Designing a minibinder against a Thermodesulfovibrio GerMN domain

How do you grip a surface where aromatic rings sit among polar and charged groups, beside the exposed edge of a beta sheet? A binder has to cover the oily parts while replacing the hydrogen bonds that water gives the rest. Our target is a GerMN domain-containing protein from an unclassified Thermodesulfovibrio. Every structure and binding effect here is computed, and none is measured.

The target sequence: VLGYFFFFKKDGEKITNQEEQTTEIFKLILPLNNSLITKEIYVKKENGELKKLEKVLEFFFNELPQPMNETKIHSIFRDKENKIYLNLSSNFATSRDAKNEFYLIKGLYSTIKTNFNWITDVKILISNEEKETLSGHIPIESLKESMEAK

The starting binder, 71 residues long: MEERLYKIKITENGEKIARYYVSEDEDGELIIESVPLDYDDDDDEEVVLPLEGSSLIAALITALEKFEKKQ

Computed backbone of the complex, before any changes:
Amino acid sequence: VLGYFFFFKKDGEKITNQEEQTTEIFKLILPLNNSLITKEIYVKKENGELKKLEKVLEFFFNELPQPMNETKIHSIFRDKENKIYLNLSSNFATSRDAKNEFYLIKGLYSTIKTNFNWITDVKILISNEEKETLSGHIPIESLKESMEAK
Amino acid sequence: MEERLYKIKITENGEKIARYYVSEDEDGELIIESVPLDYDDDDDEEVVLPLEGSSLIAALITALEKFEKKQ
Repeated sequence: VLGYFFFFKKDGEKITNQEEQTTEIFKLILPLNNSLITKEIYVKKENGELKKLEKVLEFFFNELPQPMNETKIHSIFRDKENKIYLNLSSNFATSRDAKNEFYLIKGLYSTIKTNFNWITDVKILISNEEKETLSGHIPIESLKESMEAK
Repeated sequence: MEERLYKIKITENGEKIARYYVSEDEDGELIIESVPLDYDDDDDEEVVLPLEGSSLIAALITALEKFEKKQ
């Protein structure tokens, strides 16, 4: 063995040539001009899938136009079927025409599903309340039902 | 092994209308489980949440947020 090939060293333990990945790659699927674009982001590794989801969503919201770029995540919870309950500030429910509303929700749902394939559905709340739509057009009772092709 | 943190029942006009068990996964995150009203006997340690104009999920989420802030 190359027991003396240690590189960086560190007190108390023998130095090993050990490489640990410090970031994880996620994909954002963002609404832009009544379409969707994909952007890769590099996020510091986190322990816990919901903490990762929170970080990815923060990047997603930051890419949106005002006032949605100021959307805050009040909480994220899951149930035993891995359905996610996402409580957002009212910035996300800004009044929009039907196309903008559709691509906003499609982008959000696609971002979640592409990075966290274990998530089975998403339920949005706005300021701790259930809404039928974000701004009048697309049902949000179940994002899976609204956004997945049948 | 998941650890059960608490049982929650939501009432309306004094009657049970929903029950939830909330446990913790291996990362320390809460897991919500909807259970039937008669799943087991009532428990004195169940948290009682009156439904005051909110939906069931909204009431549950709001309560869980407060529990986490308690630290």

The binder's third strand pairs with the target's backbone at R78 and K80, while its helix lies across the target's sheet. Each round makes three changes to the running best. The changed residues always belong to the binder, and their contact partners to the target.

We begin with L to E at position 30, E to A at 33, and I to M at 57. L30 rests on F77, E33 forms a salt bridge with K80, and the helix's I57 covers Y85 and L125. The variant is predicted to bind far worse. It has no reliable placement, but a charge beside F77 is a plausible liability.

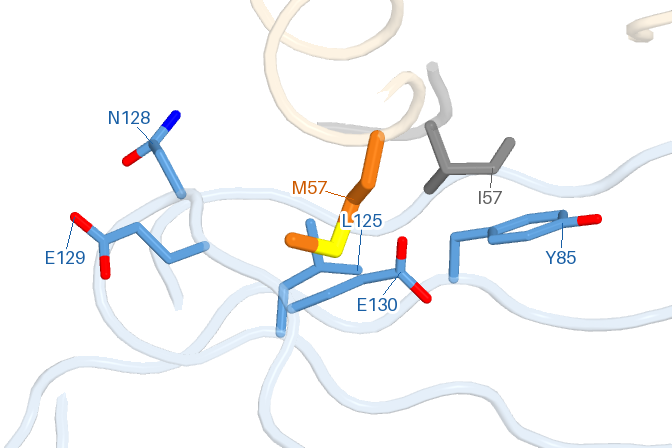
I to M at position 57, overlaid on the earlier pose near Y85 and L125, with the old side chain gray, the new one orange and target residues blue. Each close-up shows one of several predicted models, with close polar atoms joined by dashes; the description keeps to bonds found in a majority of the models.

Next come I to L at position 32, E to D at 33, and E to D at 65. I32 makes the backbone pairing, E33 meets K80, and E65 hydrogen bonds to S75, N87 and N128. This ranks far lower, with no dependable model of the complex. Aspartate may be too short to reach that polar cluster.

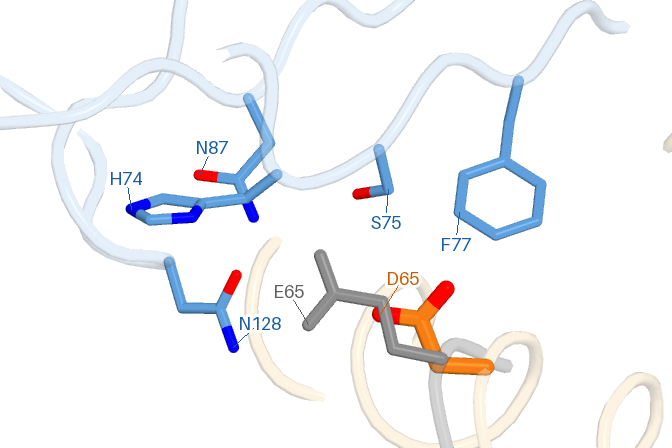
E to D at position 65, with the target's S75, N87 and N128.

Round three brings I to V at position 31, D to V at 43, and E to Q at 68. I31 lies along R78, D79 and K80, D43 has no lasting contact, and E68 touches F77. The set is predicted to improve binding and becomes the running best. V31 and Q68 keep those contacts, and V43 stays clear. Elsewhere, D27 gains a hydrogen bond to E49's backbone, I32 reaches Y85, and I61 reaches L125. The fit seems snugger, though no single change can take credit.

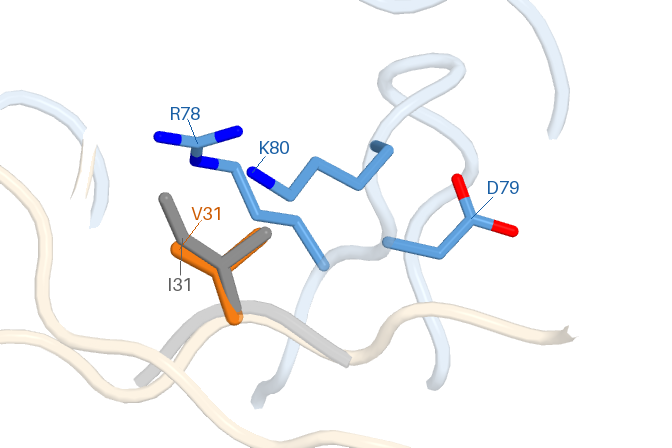
I to V at position 31, beside the target's R78, D79 and K80.

Now take E to L at position 33, L to M at 64, and E to Q at 65. E33 leans on K80, L64 on F77, and E65 on the polar cluster. The result is computed to be strongly unfavorable. All three keep their partners, Q65's hydrogen bonds included, but D27 loses its bond and both I57 and I61 leave L125. Perhaps the charge at 65 matters beyond hydrogen bonding.

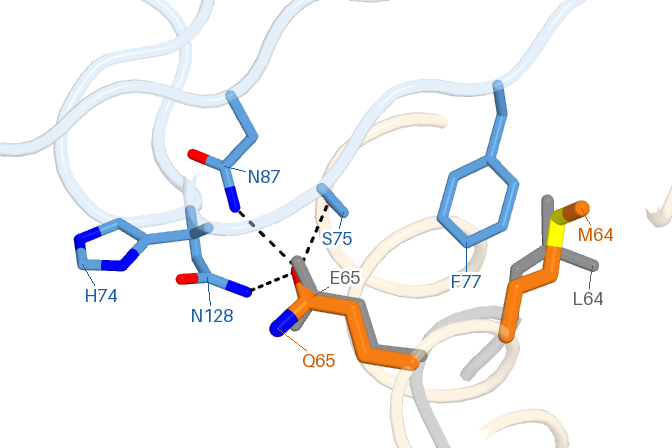
E to Q at position 65 and L to M at 64, near the target's S75, F77, N87 and N128.

Round five has L to P at position 30, E to D at 33, and A to G at 58. L30 touches F77, E33 touches K80, and A58 grazes L125 and the loop from N128 to E130. This ranks lower. P30 still meets F77 and D33 makes a salt bridge with K80, but the gains at Y85 and L125 disappear. Proline in a strand and glycine in a helix may each be destabilizing.

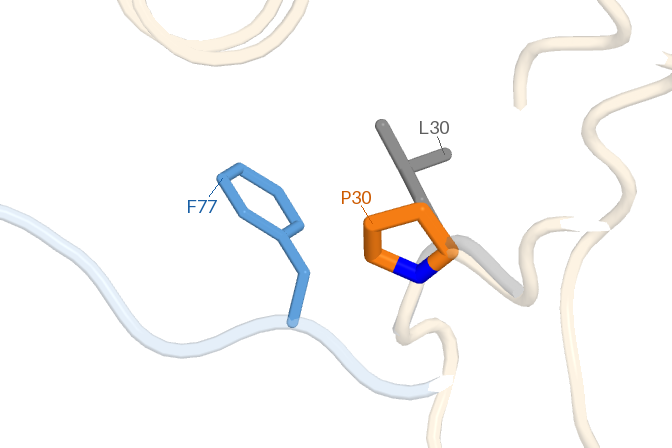
L to P at position 30, next to the target's F77.

Then we have E to Q at position 29, L to A at 64, and E to Q at 65. E29 contacts L50 and pairs with K51's charge, L64 covers F77, and E65 holds the polar cluster. Predicted binding is much worse, and the placement is uncertain. Losing two charges and some cover for F77 could each contribute.

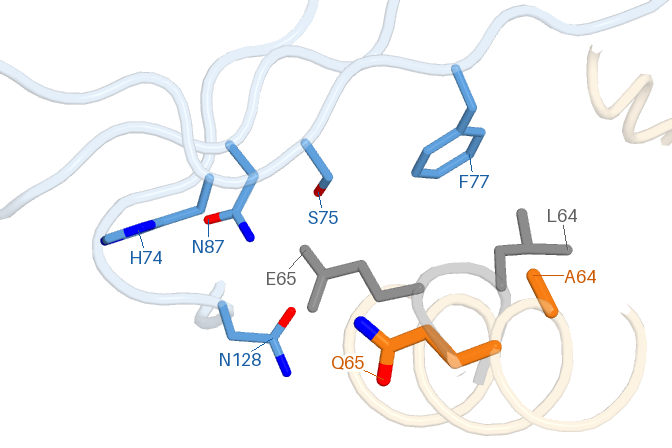
E to Q at position 65 and L to A at 64, around the target's F77, N87 and N128.

Round seven tries E to D at position 2, D to Y at 27, and T to K at 62. E2 has a salt bridge to K80, D27 touches G48 and bonds to E49's backbone, and T62 bonds to N128. Together they are predicted to be deleterious. D2 loses K80, Y27 lies against N47 and G48, and K62 only brushes N128. E29 picks up bonds to the target's backbone, apparently too little compensation.

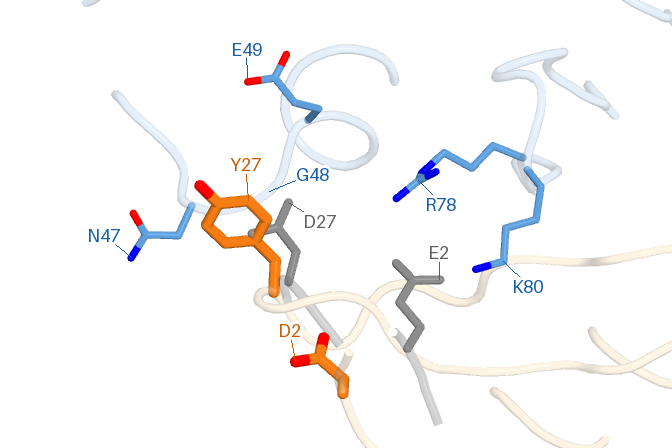
D to Y at position 27 and E to D at 2, with the target's N47, G48, E49 and K80.

Consider E to A at position 2, V to I at 31, and E to K at 65. E2 pairs with K80, V31 lines R78 through K80, and E65 bonds to the cluster. The design ranks far lower. A2 makes no lasting contact, I31 misses D79, and K65 loses all the cluster's hydrogen bonds, probably because lysine cannot accept them as a carboxylate does.

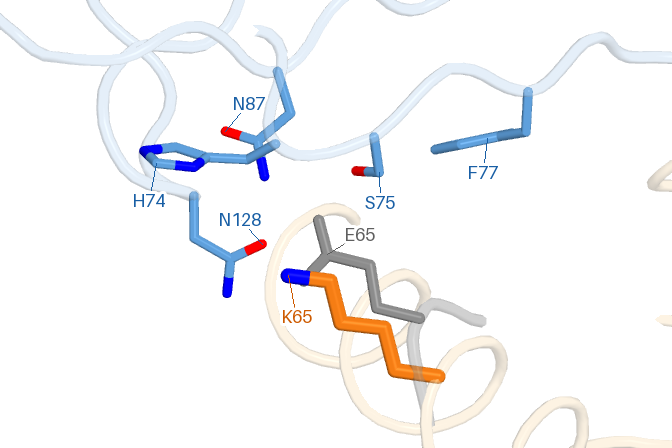
E to K at position 65, near the target's H74, S75 and N87.

Round nine introduces I to V at position 8, I to T at 57, and T to V at 62. I8 has no steady partner, I57 covers Y85 and L125, and T62 bonds to N128. These are predicted to impair binding. T57 keeps its neighbors and adds E130, while V62 touches N128 without a hydrogen bond. The likely cost is a hydroxyl added on an oily patch and another removed from a polar one.

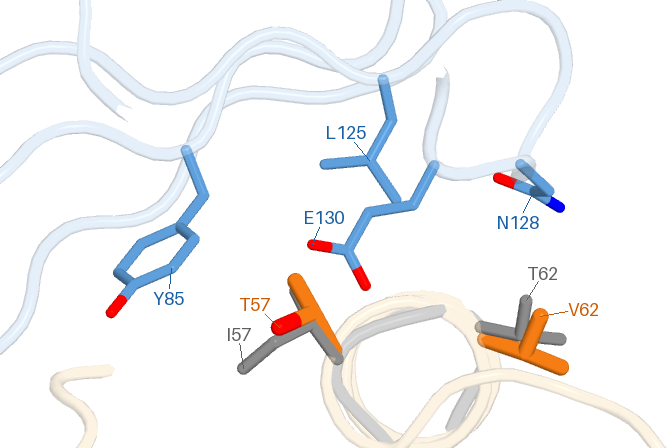
I to T at position 57 and T to V at 62, with the target's Y85, L125, N128 and E130.

On to E to D at position 2, Y to F at 6, and D to P at 44. Only E2 has a steady partner, K80. This variant is predicted to bind better and becomes the running best. D2 keeps the salt bridge this time, while F6 and P44 make no lasting contact. The contacts don't explain the gain, which might arise within the binder's own fold.

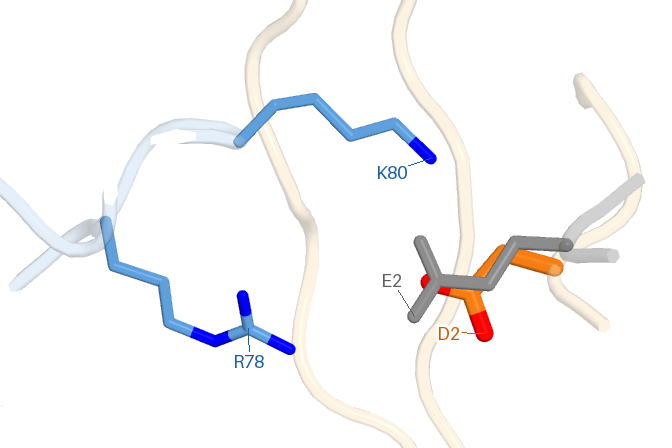
E to D at position 2, by the target's R78 and K80.

Round eleven makes E to W at position 33, I to V at 57, and A to R at 58. E33 touches K80, I57 covers Y85 and L125, and A58 skims L125, N128 and E129. The combination is computed to be highly unfavorable, with no trustworthy arrangement. The two bulky newcomers may crowd the interface.

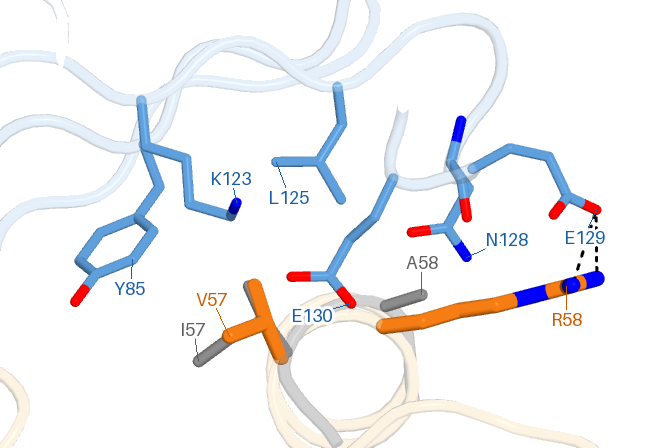
I to V at position 57 and A to R at 58, near the target's Y85, L125 and E129.

Here are D to S at position 27, E to G at 29, and V to D at 31. D27 meets G48 and E49, E29 meets L50, and V31 lines R78 through K80. The variant ranks much lower and cannot be placed with confidence. Glycine and aspartate are poor strand formers, so the pairing strand may suffer.

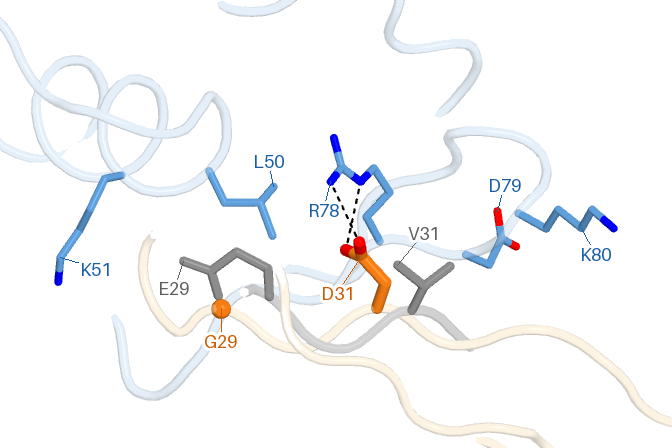
V to D at position 31 and E to G at 29, with the target's L50, R78, D79 and K80.

Round thirteen gives us D to E at position 27, L to Q at 64, and E to H at 65. These residues contact G48 and E49, F77, and the polar cluster, respectively. Binding is predicted to be severely impaired, and the geometry is unresolved. Glutamine may cover F77 poorly, and histidine lacks glutamate's negative charge.

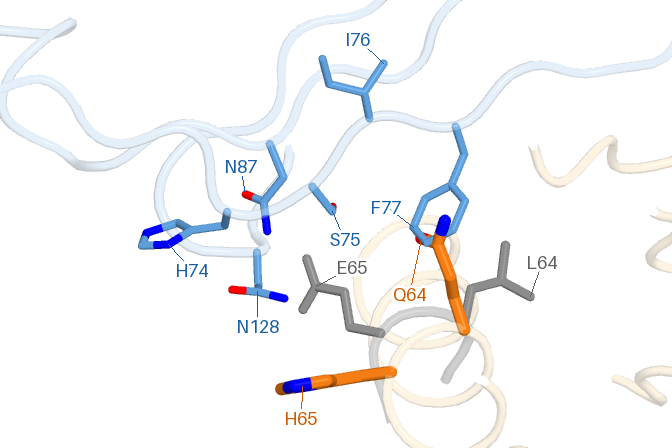
E to H at position 65 and L to Q at 64, overlaid on the earlier pose near the target's S75, F77 and N87.

Now come D to A at position 2, D to E at 25, and T to H at 62. D2 and D25 form salt bridges with K80 and R78, and T62 bonds to N128. This is predicted to be strongly deleterious. E25 keeps R78, but A2 loses K80, H62 only grazes N128, and D27 lets go of G48 and E49. Those losses probably outweigh a new bond from A58's backbone to N128.

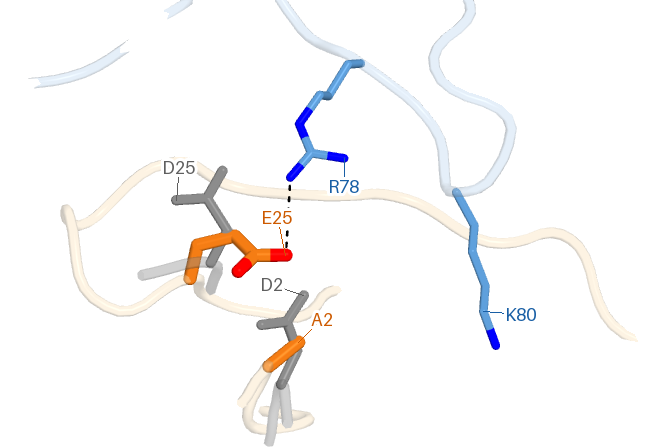
D to E at position 25 and D to A at 2, with the target's R78 and K80.

Round fifteen tests D to N at position 25, I to V at 32, and E to Q at 65. D25 pairs with R78, I32 joins the target's strand and touches D79 and Y85, and E65 holds the cluster. It ranks far lower, with no credible binding mode. Neutralizing two interface acids is a possible cause.

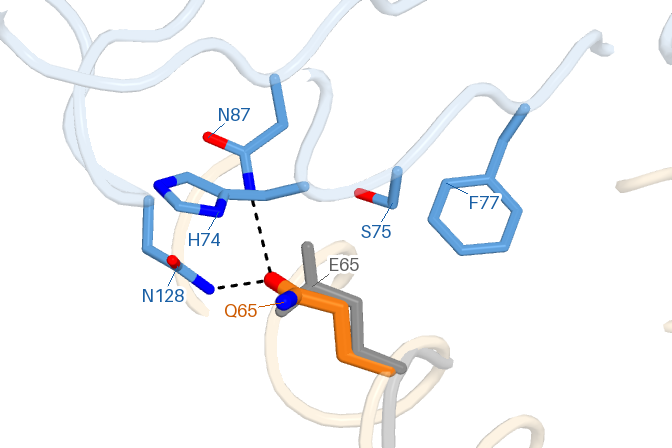
E to Q at position 65, facing the target's S75, N87 and N128.

We turn to D to Y at position 27, L to E at 30, and I to L at 61. D27 meets G48 and E49, L30 meets F77, and I61 spans F77, Y85 and L125. The variant is predicted to bind much worse, and its position is uncertain. A charge beside F77 is again suspect, though the other changes may contribute.

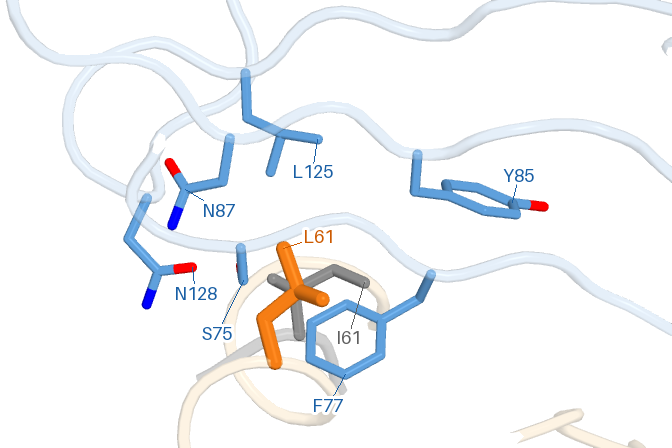
I to L at position 61, among the target's F77, Y85 and L125.

The overall best therefore comes from round ten, carrying D2, F6 and P44 along with round three's V31, V43 and Q68. It ranks higher than the start, with a confidently modelled interface.

Its sequence: MDERLFKIKITENGEKIARYYVSEDEDGELVIESVPLDYDDDVPEEVVLPLEGSSLIAALITALEKFQKKQ

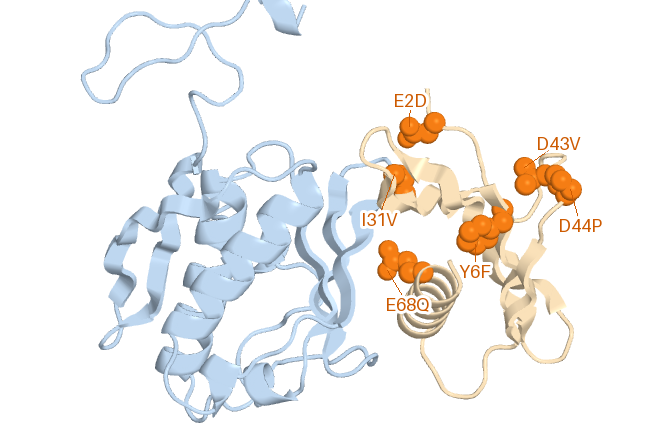
The final complex, target pale blue and binder pale orange, with side chains that differ from the start as orange spheres.

So what does this target want? Since changes always come in threes, each preference is an inference. The predictions favor an intact strand, with V31 and I32 running along the target's R78 through K80. They favor the binder's hydrophobic L30, I57, I61 and L64 over the patch formed by F77, Y85 and L125. Around that patch they favor glutamate at 65 for S75, N87 and N128, threonine at 62 for N128, aspartate at 27 for E49's backbone, and acids at 2 and 25 for K80 and R78. They disfavor polar replacements on the oily patch, proline or glycine in the pairing strand, and above all replacing E65, since every variant that does so ranks far lower.